# Side-chain replacements in a nanobody against a phenylacetic acid degradation protein

An isoleucine, in a loop just beyond a helix, is the most distinctive residue of the site addressed here on a bacterial phenylacetic acid degradation protein. The binder is a 112-residue nanobody (VHH), numbered sequentially along its chain rather than by an antibody scheme. All structures and binding effects are model predictions, and experiments could give different results.

Target sequence: MSQQLPGLAELQATTIGLLPETLGLRFTAAAPDKIVAELPVTRALCTQPGTLHGGAIMAFADTLGAYGTALNLPEGAGTTTIESKTNFFARGIEGEKVIGECTPLHLRRRTMVWQTRVTRADGTLVAQITQTQIVLPPAKRPR

Starting nanobody: EVQLVESGGGLVQAGGSLRLSCVASGIILEDHRMAWYRQPPGNERDWVATIFYDRTAYADSVKGRFTVSRDNAKNTLYLQMNSLEPEDTATYYCWDLNNRIWGQGTLVTVSS

Computed backbone of the complex, before any changes:
């Protein structure tokens, strides 16, 4: 089976019953070189009333980096996160949404590095994430 | 060893129905995200439906006509296909999202 891009509904369906669905994460674009999603800032995702939890931002971004990697994996390969670093610049605001745009910094056979920028709808930079995914080869890789 | 074996395909007139089965071995199907895909002749493989526990999602082209379900006691995934159209002609595959494993496929041909 040749590698092909999933439609957004197909991609979204992979989250049912899992953390990205619980967060309310909605994909709005998906390509091998870009994942874009929205995160509604509900009270349940806040660290205190009005303010999006830094951990929620990290979980949101982690998902985007993992999904970006998944769109670039060879058949049968897996991935895991080995590092993720977040810089926080501004707060996410309860009742609004934040937008995550995940783009590649490095896509190679063994490692993939992503940058995710998290912004408010008005363009304010909320956080920047750099995330390293390692590519896990299939157990019995053909030569 | 994980195996997925589809069955229930065949030739059917437009407007008819078919029920596809996917019997799983080597996994407890209830614990996995499972999906149906289809590959029309000469075309790319298209997503049809996904199921995980009691949650389901469908491609727009099949919503309202197809129903995905599972029987955990039989470790079997089903696809009930109603109001079939010629454009539904394809080889249908079940897919284990957790293990990233395909079945061998079952051919459905819908005649006009």
């Amino acid at each position: 089976m040749s590698q092909q891009l999933p439609g957004l509904a197909e991609l979204q369906a992979t989250t049912i019953g899992l953390l990205p669905e619980t967060l309310g994460l909605r994909f709005t674009a998906a390509a091998p070189d870009k994942i874009v999603a929205e995160l509604p800032v509900t009270r349940a995702l806040c660290t205190q009333p009005g303010t999006l939890h830094g951990g929620a931002i990290m979980a949101f971004a982690d998902t985007l980096g993992a999904y970006g990697t998944a769109l670039n994996l060879p058949e049968g390969a897996g991935t895991t996160t080995i590092e993720s670093k977040t810089n926080f610049f501004a707060r996410g605001i309860e009742g609004e949404k934040v937008i995550g745009e995940c783009t590649p910094l490095h896509l190679r056979r063994r490692t993939m590095v992503w940058q995710t920028r998290v912004t408010r709808a008005d363009g304010t930079l909320v956080a920047q994430i750099t995330q390293t995914q390692i590519v896990l080869p299939p157990a019995k890789r053909p030569r | 060893e994980v195996q997925l074996v589809e069955s229930g395909g065949g030739l059917v007139q437009a407007g008819g129905s078919l029920r596809l089965s996917c019997v799983a071995s080597g996994i407890i199907l209830e614990d996995h995200r499972m999906a149906w895909y289809r590959q029309p002749p000469g075309n790319e493989r298209d997503w049809v439906a996904t199921i995980f526990y009691d949650r389901t999602a469908y491609a727009d082209s099949v919503k309202g006509r197809f129903t995905v379900s599972r029987d955990n006691a039989k470790n079997t995934l089903y696809l009930q296909m109603n109001s079939l159209e010629p454009e539904d002609t394809a080889t249908y595959y079940c897919w284990d999202l957790n293990n990233r494993i395909w079945g061998q496929g079952t051919l459905v041909t819908v005649s006009s």

The target's Ile16 shares its loop with Gly17 and Leu18. Ala9, Glu10, Ala13 and Thr14 lie on the preceding helix, and Glu21 is in a helical stretch after the loop.

In the starting nanobody, framework residues Tyr37 and Trp47 meet the first helix, while Arg45 and Trp102 reach the target's N-terminus. CDR2 spans helix and loop through Thr50, Phe52, Arg55 and Ala57. Arg33 of CDR1 and Leu97 of CDR3 both contact target Thr14. Each round makes replacements in the nanobody and compares the result with the working design, the best one so far.

Round 1. Arg33Leu makes the modelled interaction much weaker. In the starting design, this CDR1 arginine hydrogen bonds to the backbone of target Thr14 and rests against Leu18. The variant has no reliable predicted pose, so its contacts are unknown. Leucine cannot form that side-chain hydrogen bond, and its shorter, branched shape may fit poorly where a long, flexible chain lies.

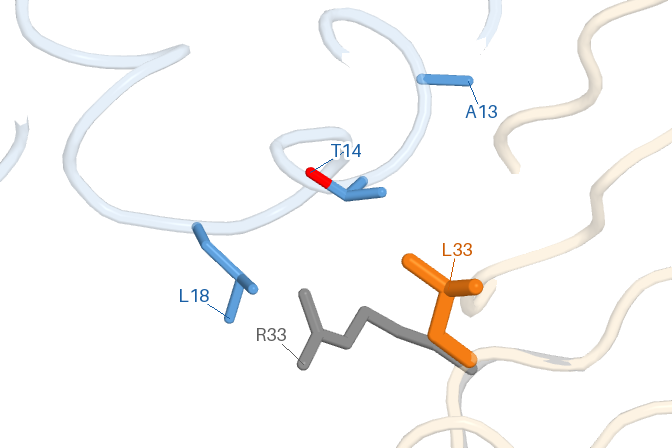
Arg33Leu laid onto the earlier design's pose near target Ala13, Thr14 and Leu18, with the old side chain gray, the new one orange and target residues blue. Throughout, dashed lines are the polar contacts of just the one model drawn; the description keeps to bonds found in a majority of the models.

Round 2. Thr50Ala underperforms by a wide margin in silico. Thr50 of CDR2 sits against Ala13 on the target helix, and with alanine in its place the complex cannot be modelled confidently. Because the target residue is so small, the nanobody probably has to supply the volume for close contact, and alanine may supply too little.

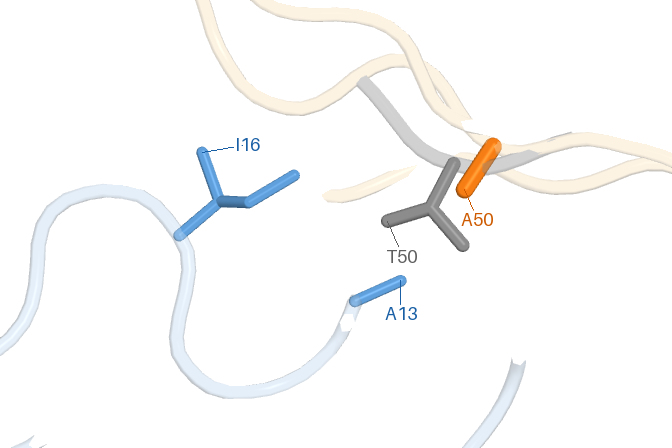
Thr50Ala beside target Ala13 and Ile16.

Round 3. Phe52Leu leaves the modelled interaction essentially unchanged. The CDR2 phenylalanine covers Ile16, Gly17 and Leu18 of the target loop. Leucine keeps the two hydrophobic partners and gives up only the glycine, which suggests that an aromatic ring is unnecessary here. With no gain, the replacement is not kept.

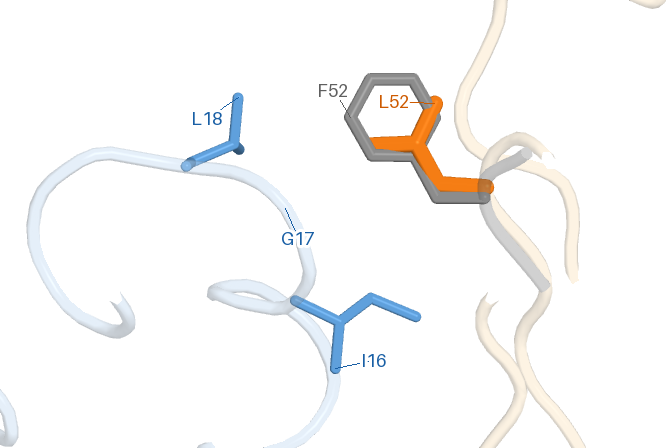
Phe52Leu at the target loop residues Ile16, Gly17 and Leu18.

Round 4. With Thr50Gln, the modelled interaction gets far weaker. No dependable pose emerges to show what takes the place of threonine's contact with target Ala13. Glutamine is longer and carries an amide that is costly to bury without partners. Since both a smaller and a larger residue fail, the space over Ala13 appears closely matched to threonine.

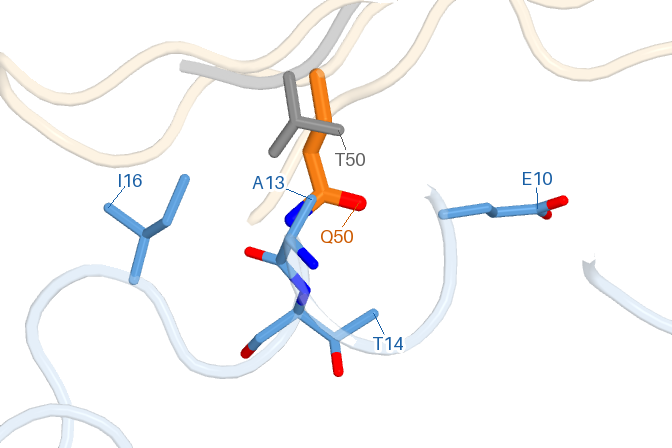
Thr50Gln with target Glu10, Ala13, Thr14 and Ile16.

Round 5. Thr50Pro + Leu97Gln strongly underperforms the working design in silico. The original residues lie against neighboring helix positions on the target, Thr50 on Ala13 and Leu97 on Thr14, and the variant cannot be placed with confidence. Proline removes a backbone NH and could distort the strand entering CDR2, while glutamine makes a hydrophobic contact polar. The two effects cannot be separated.

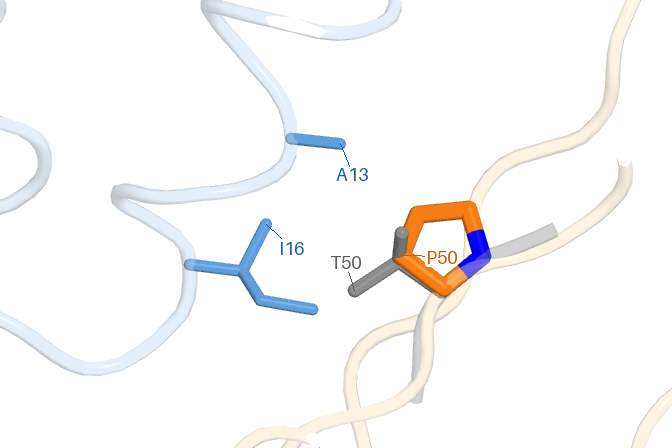
Thr50Pro laid onto the earlier design's pose, with target Ala13 and Ile16.

Round 6. Thr56Asn + Leu97Arg gives a weaker modelled interaction. Thr56 of CDR2 only grazes target Ile16, whereas Leu97 makes a definite contact with Thr14, and the variant's pose is uncertain. A long, charged arginine may suit the small threonine surface poorly, but neither replacement is tested alone. The starting nanobody remains the working design.

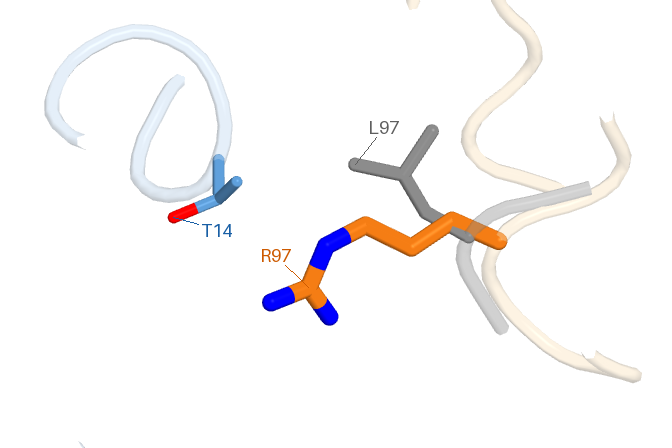
Leu97Arg next to target Thr14.

Round 7. Arg33Met + Phe52Lys performs about as well as the working design in silico. Methionine gives up arginine's hydrogen bond to the target backbone and its Leu18 contact, lying against Thr14 and Ile16 instead. Lysine retains only Ile16 of the three loop residues that phenylalanine covers, and nanobody Leu97 loses contact with Thr14.

The arginine hydrogen bond is therefore dispensable in this combination. The even result could reflect two neutral changes or a gain offset by a loss, and the pair is not carried forward.

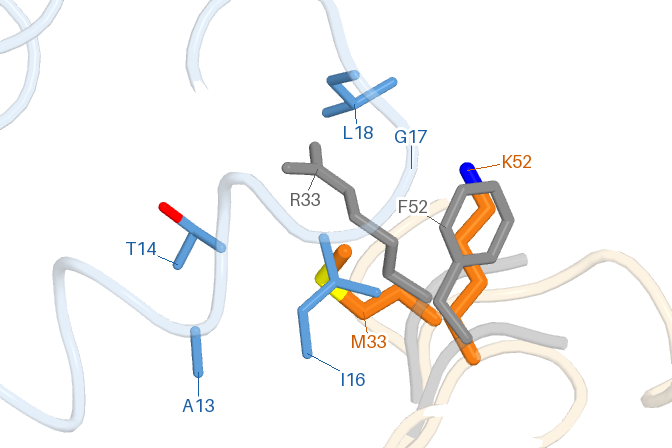
Arg33Met + Phe52Lys with target Ala13, Thr14, Ile16, Gly17 and Leu18.

Round 8. Phe52Asn + Leu97His makes the modelled interaction much stronger. Asn52 gives up phenylalanine's contacts with target Gly17 and Leu18, but stays against Ile16 and adds a hydrogen bond to its backbone. His97 only brushes Thr14, less contact than leucine makes. Elsewhere in CDR2, Tyr53 now reaches target Gly17 and Ala57 reaches Ile16.

Loops often expose backbone groups that a short amide side chain can pair with, and such a bond could seat CDR2 more closely. That is a plausible source of the gain, although the contribution of Asn52 is not isolated from that of His97. Both enter the working design.

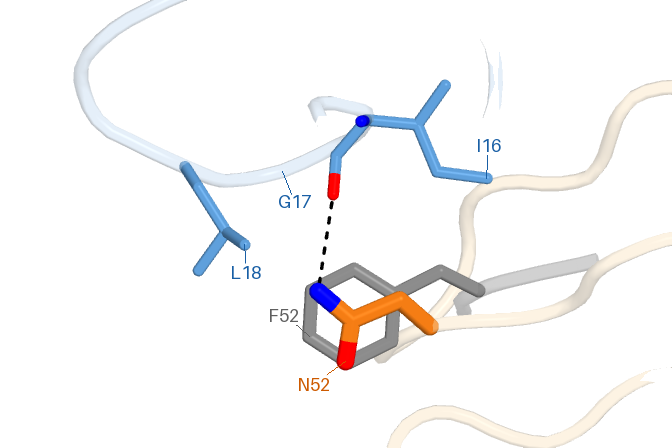
Phe52Asn with Ile16, Gly17 and Leu18 of the target.

Round 9. Asn99Phe outperforms the new working design in silico. The CDR3 asparagine has no persistent contact with the target, whereas phenylalanine lies against Arg141 and Pro142 near the target's C-terminus. An aromatic ring is well suited to a proline ring and the flat end of an arginine, so the added surface may account for the gain, although chain ends are often mobile. Phe99 is carried forward.

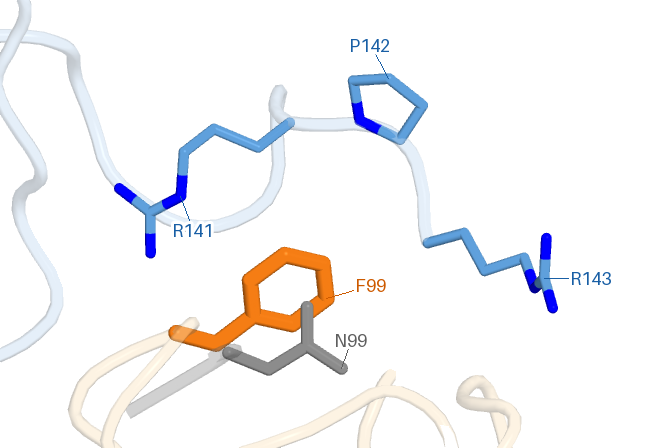
Asn99Phe near target Arg141, Pro142 and Arg143.

Round 10. After His32Tyr, the modelled interaction gets weaker. Neither histidine nor tyrosine at this CDR1 position holds a steady contact with the target, so the contacts do not explain the loss. An indirect effect on the shape of CDR1 is possible. His32 stays.

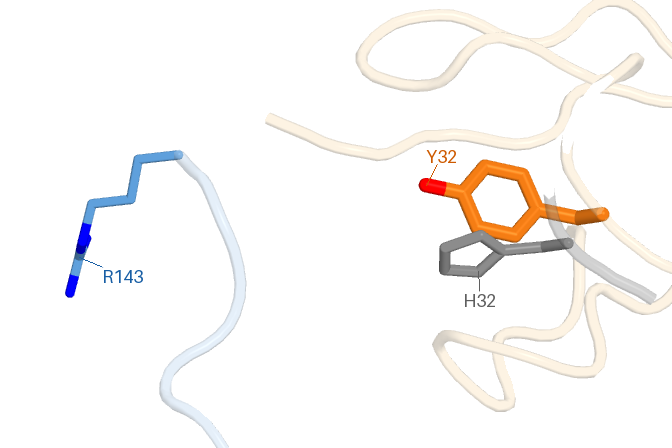
His32Tyr with target Arg143.

Round 11. Phe99Leu makes no appreciable difference in silico. Phenylalanine's side-chain contacts with target Arg141 and Pro142 give way to a hydrogen bond from the Leu99 backbone to Arg141. Two different arrangements serve about equally well, which argues against a specific need for the ring. The working design keeps Phe99.

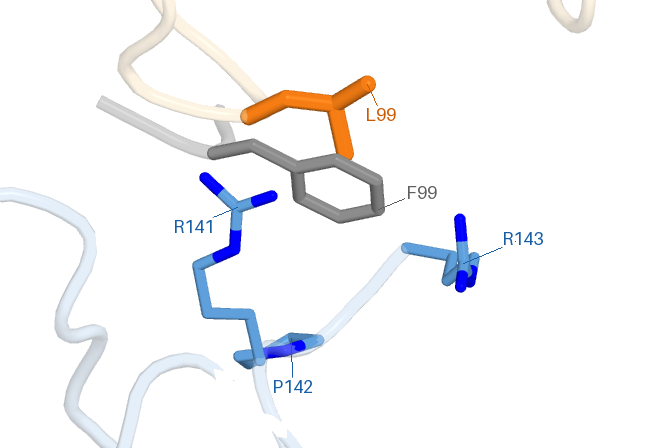
Phe99Leu alongside target Arg141, Pro142 and Arg143.

Round 12. Ala57Tyr sharply weakens the modelled interaction. In the working design, the methyl group of this CDR2 alanine touches both Ala13 and Ile16, where the target helix gives way to the loop. The tyrosine variant yields no trustworthy pose. The surfaces probably approach too closely here to admit a large ring.

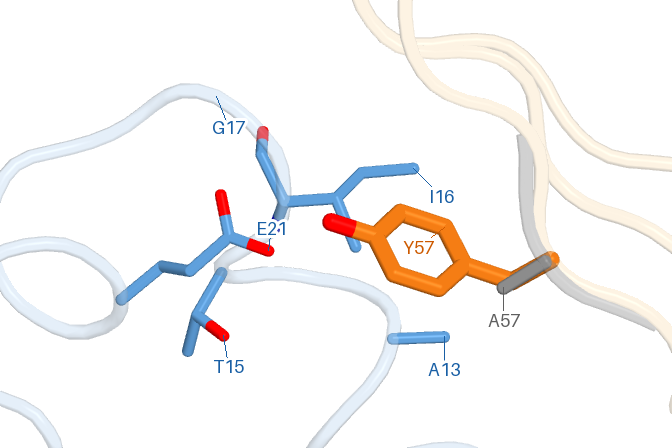
Ala57Tyr laid onto the earlier design's pose, with target Ala13, Thr15, Ile16, Gly17 and Glu21.

Round 13. Ala57Asn also underperforms heavily in silico. Asparagine is much smaller than tyrosine, yet the pose is again unresolved. It is still larger than alanine and would bring a polar amide to the nonpolar side chains of target Ala13 and Ile16. The two results at position 57 suggest that there is room for little more than a methyl group, so alanine is retained.

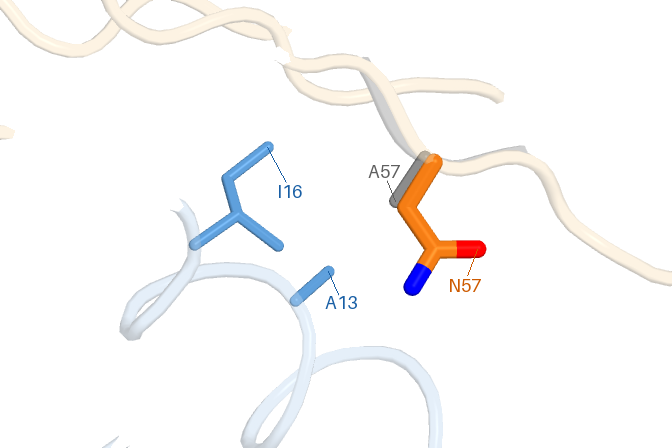
Ala57Asn facing target Ala13 and Ile16.

Round 14. Arg33Met, this time alone, makes the modelled interaction stronger. Methionine trades arginine's hydrogen bond to the backbone of target Thr14, and its contact with Leu18, for nonpolar contact with Thr14. Nanobody Thr50 also gains a contact with target Ile16.

Methionine is unbranched and flexible like arginine, but carries no charge that would need to shed water at the interface. This could explain why it is favored while branched leucine fares badly in round 1, although the two are tested in different backgrounds. It also suggests that shape, more than the lost hydrogen bond, is leucine's problem. Met33 joins the working design.

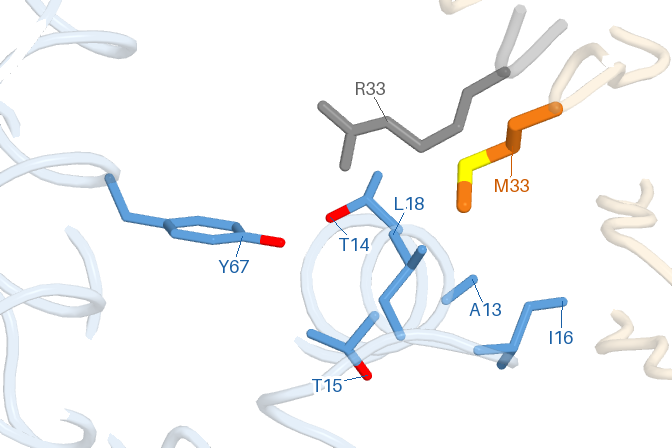
Arg33Met among target Ala13, Thr14, Thr15, Ile16, Leu18 and Tyr67.

Round 15. With Thr56Gln, the modelled interaction holds steady. Both side chains make only glancing contact with target Ile16, and the extra length of glutamine finds no new partner. Position 56 appears to lie at the margin of the interface, and the replacement is not adopted.

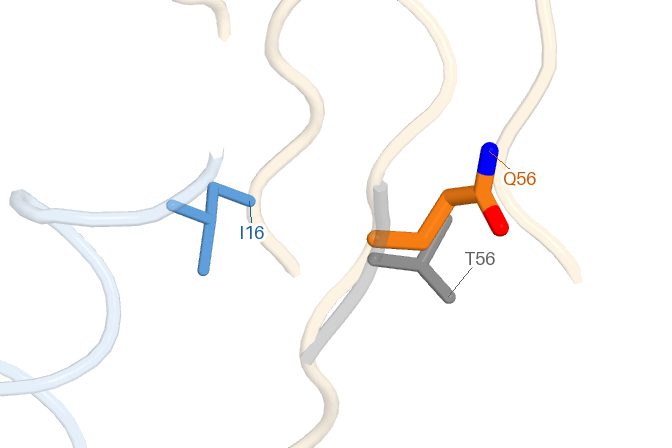
Thr56Gln near target Ile16.

Round 16. Tyr53Arg is about level with the working design in silico. The CDR2 tyrosine rests on target Gly17, while arginine finds no stable contact, and the contact between nanobody Thr50 and target Ile16 also disappears. Neither contact seems essential, given how little their loss matters. Tyr53 remains in place.

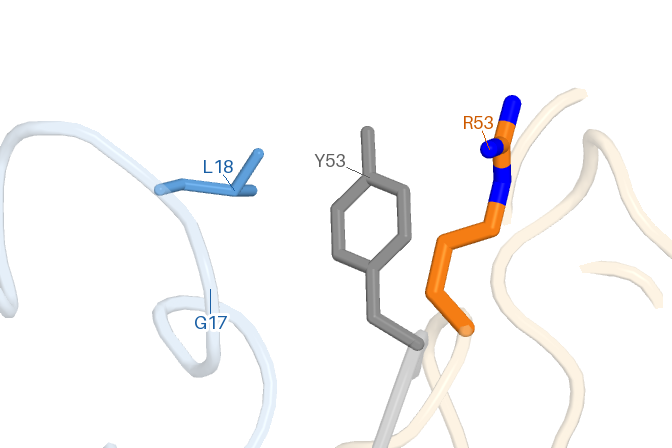
Tyr53Arg with target Gly17 and Leu18.

Round 17. Arg55Asp + Phe99Glu leaves the modelled interaction far weaker. Arg55 of CDR2 lies along target Ile16 and forms a salt bridge with Glu21, while Phe99 no longer shows a consistent target contact in the current working design. The variant has no well-defined pose.

Aspartate would shorten the side chain beside Ile16 and present a negative charge to Glu21, turning attraction into repulsion. This is the likelier cause, but a contribution from Glu99 cannot be excluded. Neither replacement is kept.

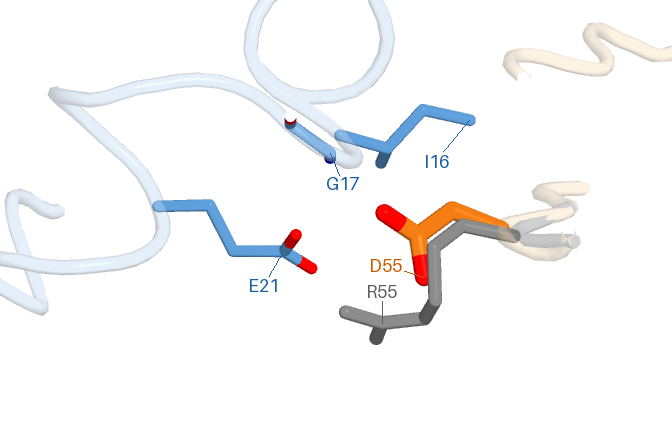
Arg55Asp laid onto the earlier design's pose, with target Ile16, Gly17 and Glu21.

Round 18. Asn52Trp underperforms markedly in silico. Asparagine both touches target Ile16 and hydrogen bonds to its backbone, and the tryptophan variant cannot be positioned reliably. Phenylalanine, leucine and lysine are all accommodated here in earlier backgrounds, so losing the hydrogen bond may not be the whole explanation. The bulkier indole probably also crowds the target loop.

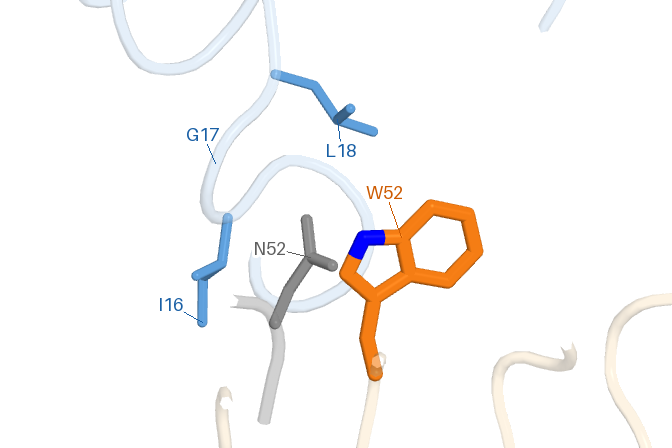
Asn52Trp at target Ile16, Gly17 and Leu18.

The best design overall is the one from round 14, carrying Arg33Met + Phe52Asn + Leu97His + Asn99Phe. It outperforms the starting nanobody by a large margin in silico, and its interface is predicted with confidence.

Final nanobody: EVQLVESGGGLVQAGGSLRLSCVASGIILEDHMMAWYRQPPGNERDWVATINYDRTAYADSVKGRFTVSRDNAKNTLYLQMNSLEPEDTATYYCWDHNFRIWGQGTLVTVSS

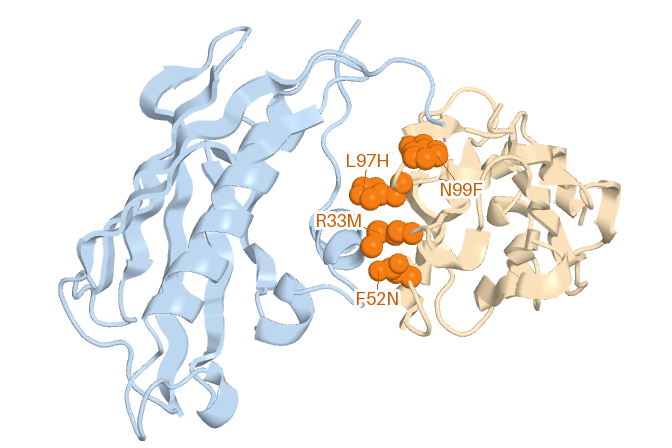
The whole final complex, with the target pale blue, the nanobody pale orange and the side chains that differ from the start shown as orange spheres.

For this target, the predictions favor a close fit over helix residues Ala13 and Thr14, together with a hold on both the side chain and the backbone of Ile16. In the nanobody, that means a compact threonine at 50 and a small alanine at 57 over target Ala13, and a flexible, uncharged methionine at 33 against Thr14. Asparagine at 52 supplies the hydrogen bond to the Ile16 backbone and is favored in combination with His97, which touches Thr14. Arginine at 55 provides both contact with Ile16 and a positive charge for Glu21.

The framework completes the modelled interface. Tyr37 hydrogen bonds to target Glu10, Trp47 covers Ala9, Glu10 and Ala13, and Glu44 and Arg45 meet Gln4, although none of these positions is varied. Positions 53 and 56 appear more tolerant. A hydrophobic residue at 99 is favored over asparagine, but its contact with the target's C-terminus does not persist in the final model.

The predictions disfavor leucine at 33, tyrosine at 32, tryptophan at 52, a smaller or longer side chain at 50, and added bulk at 57. On the less direct evidence of paired replacements, they also count against proline at 50, arginine at 97 and a negative charge facing target Glu21.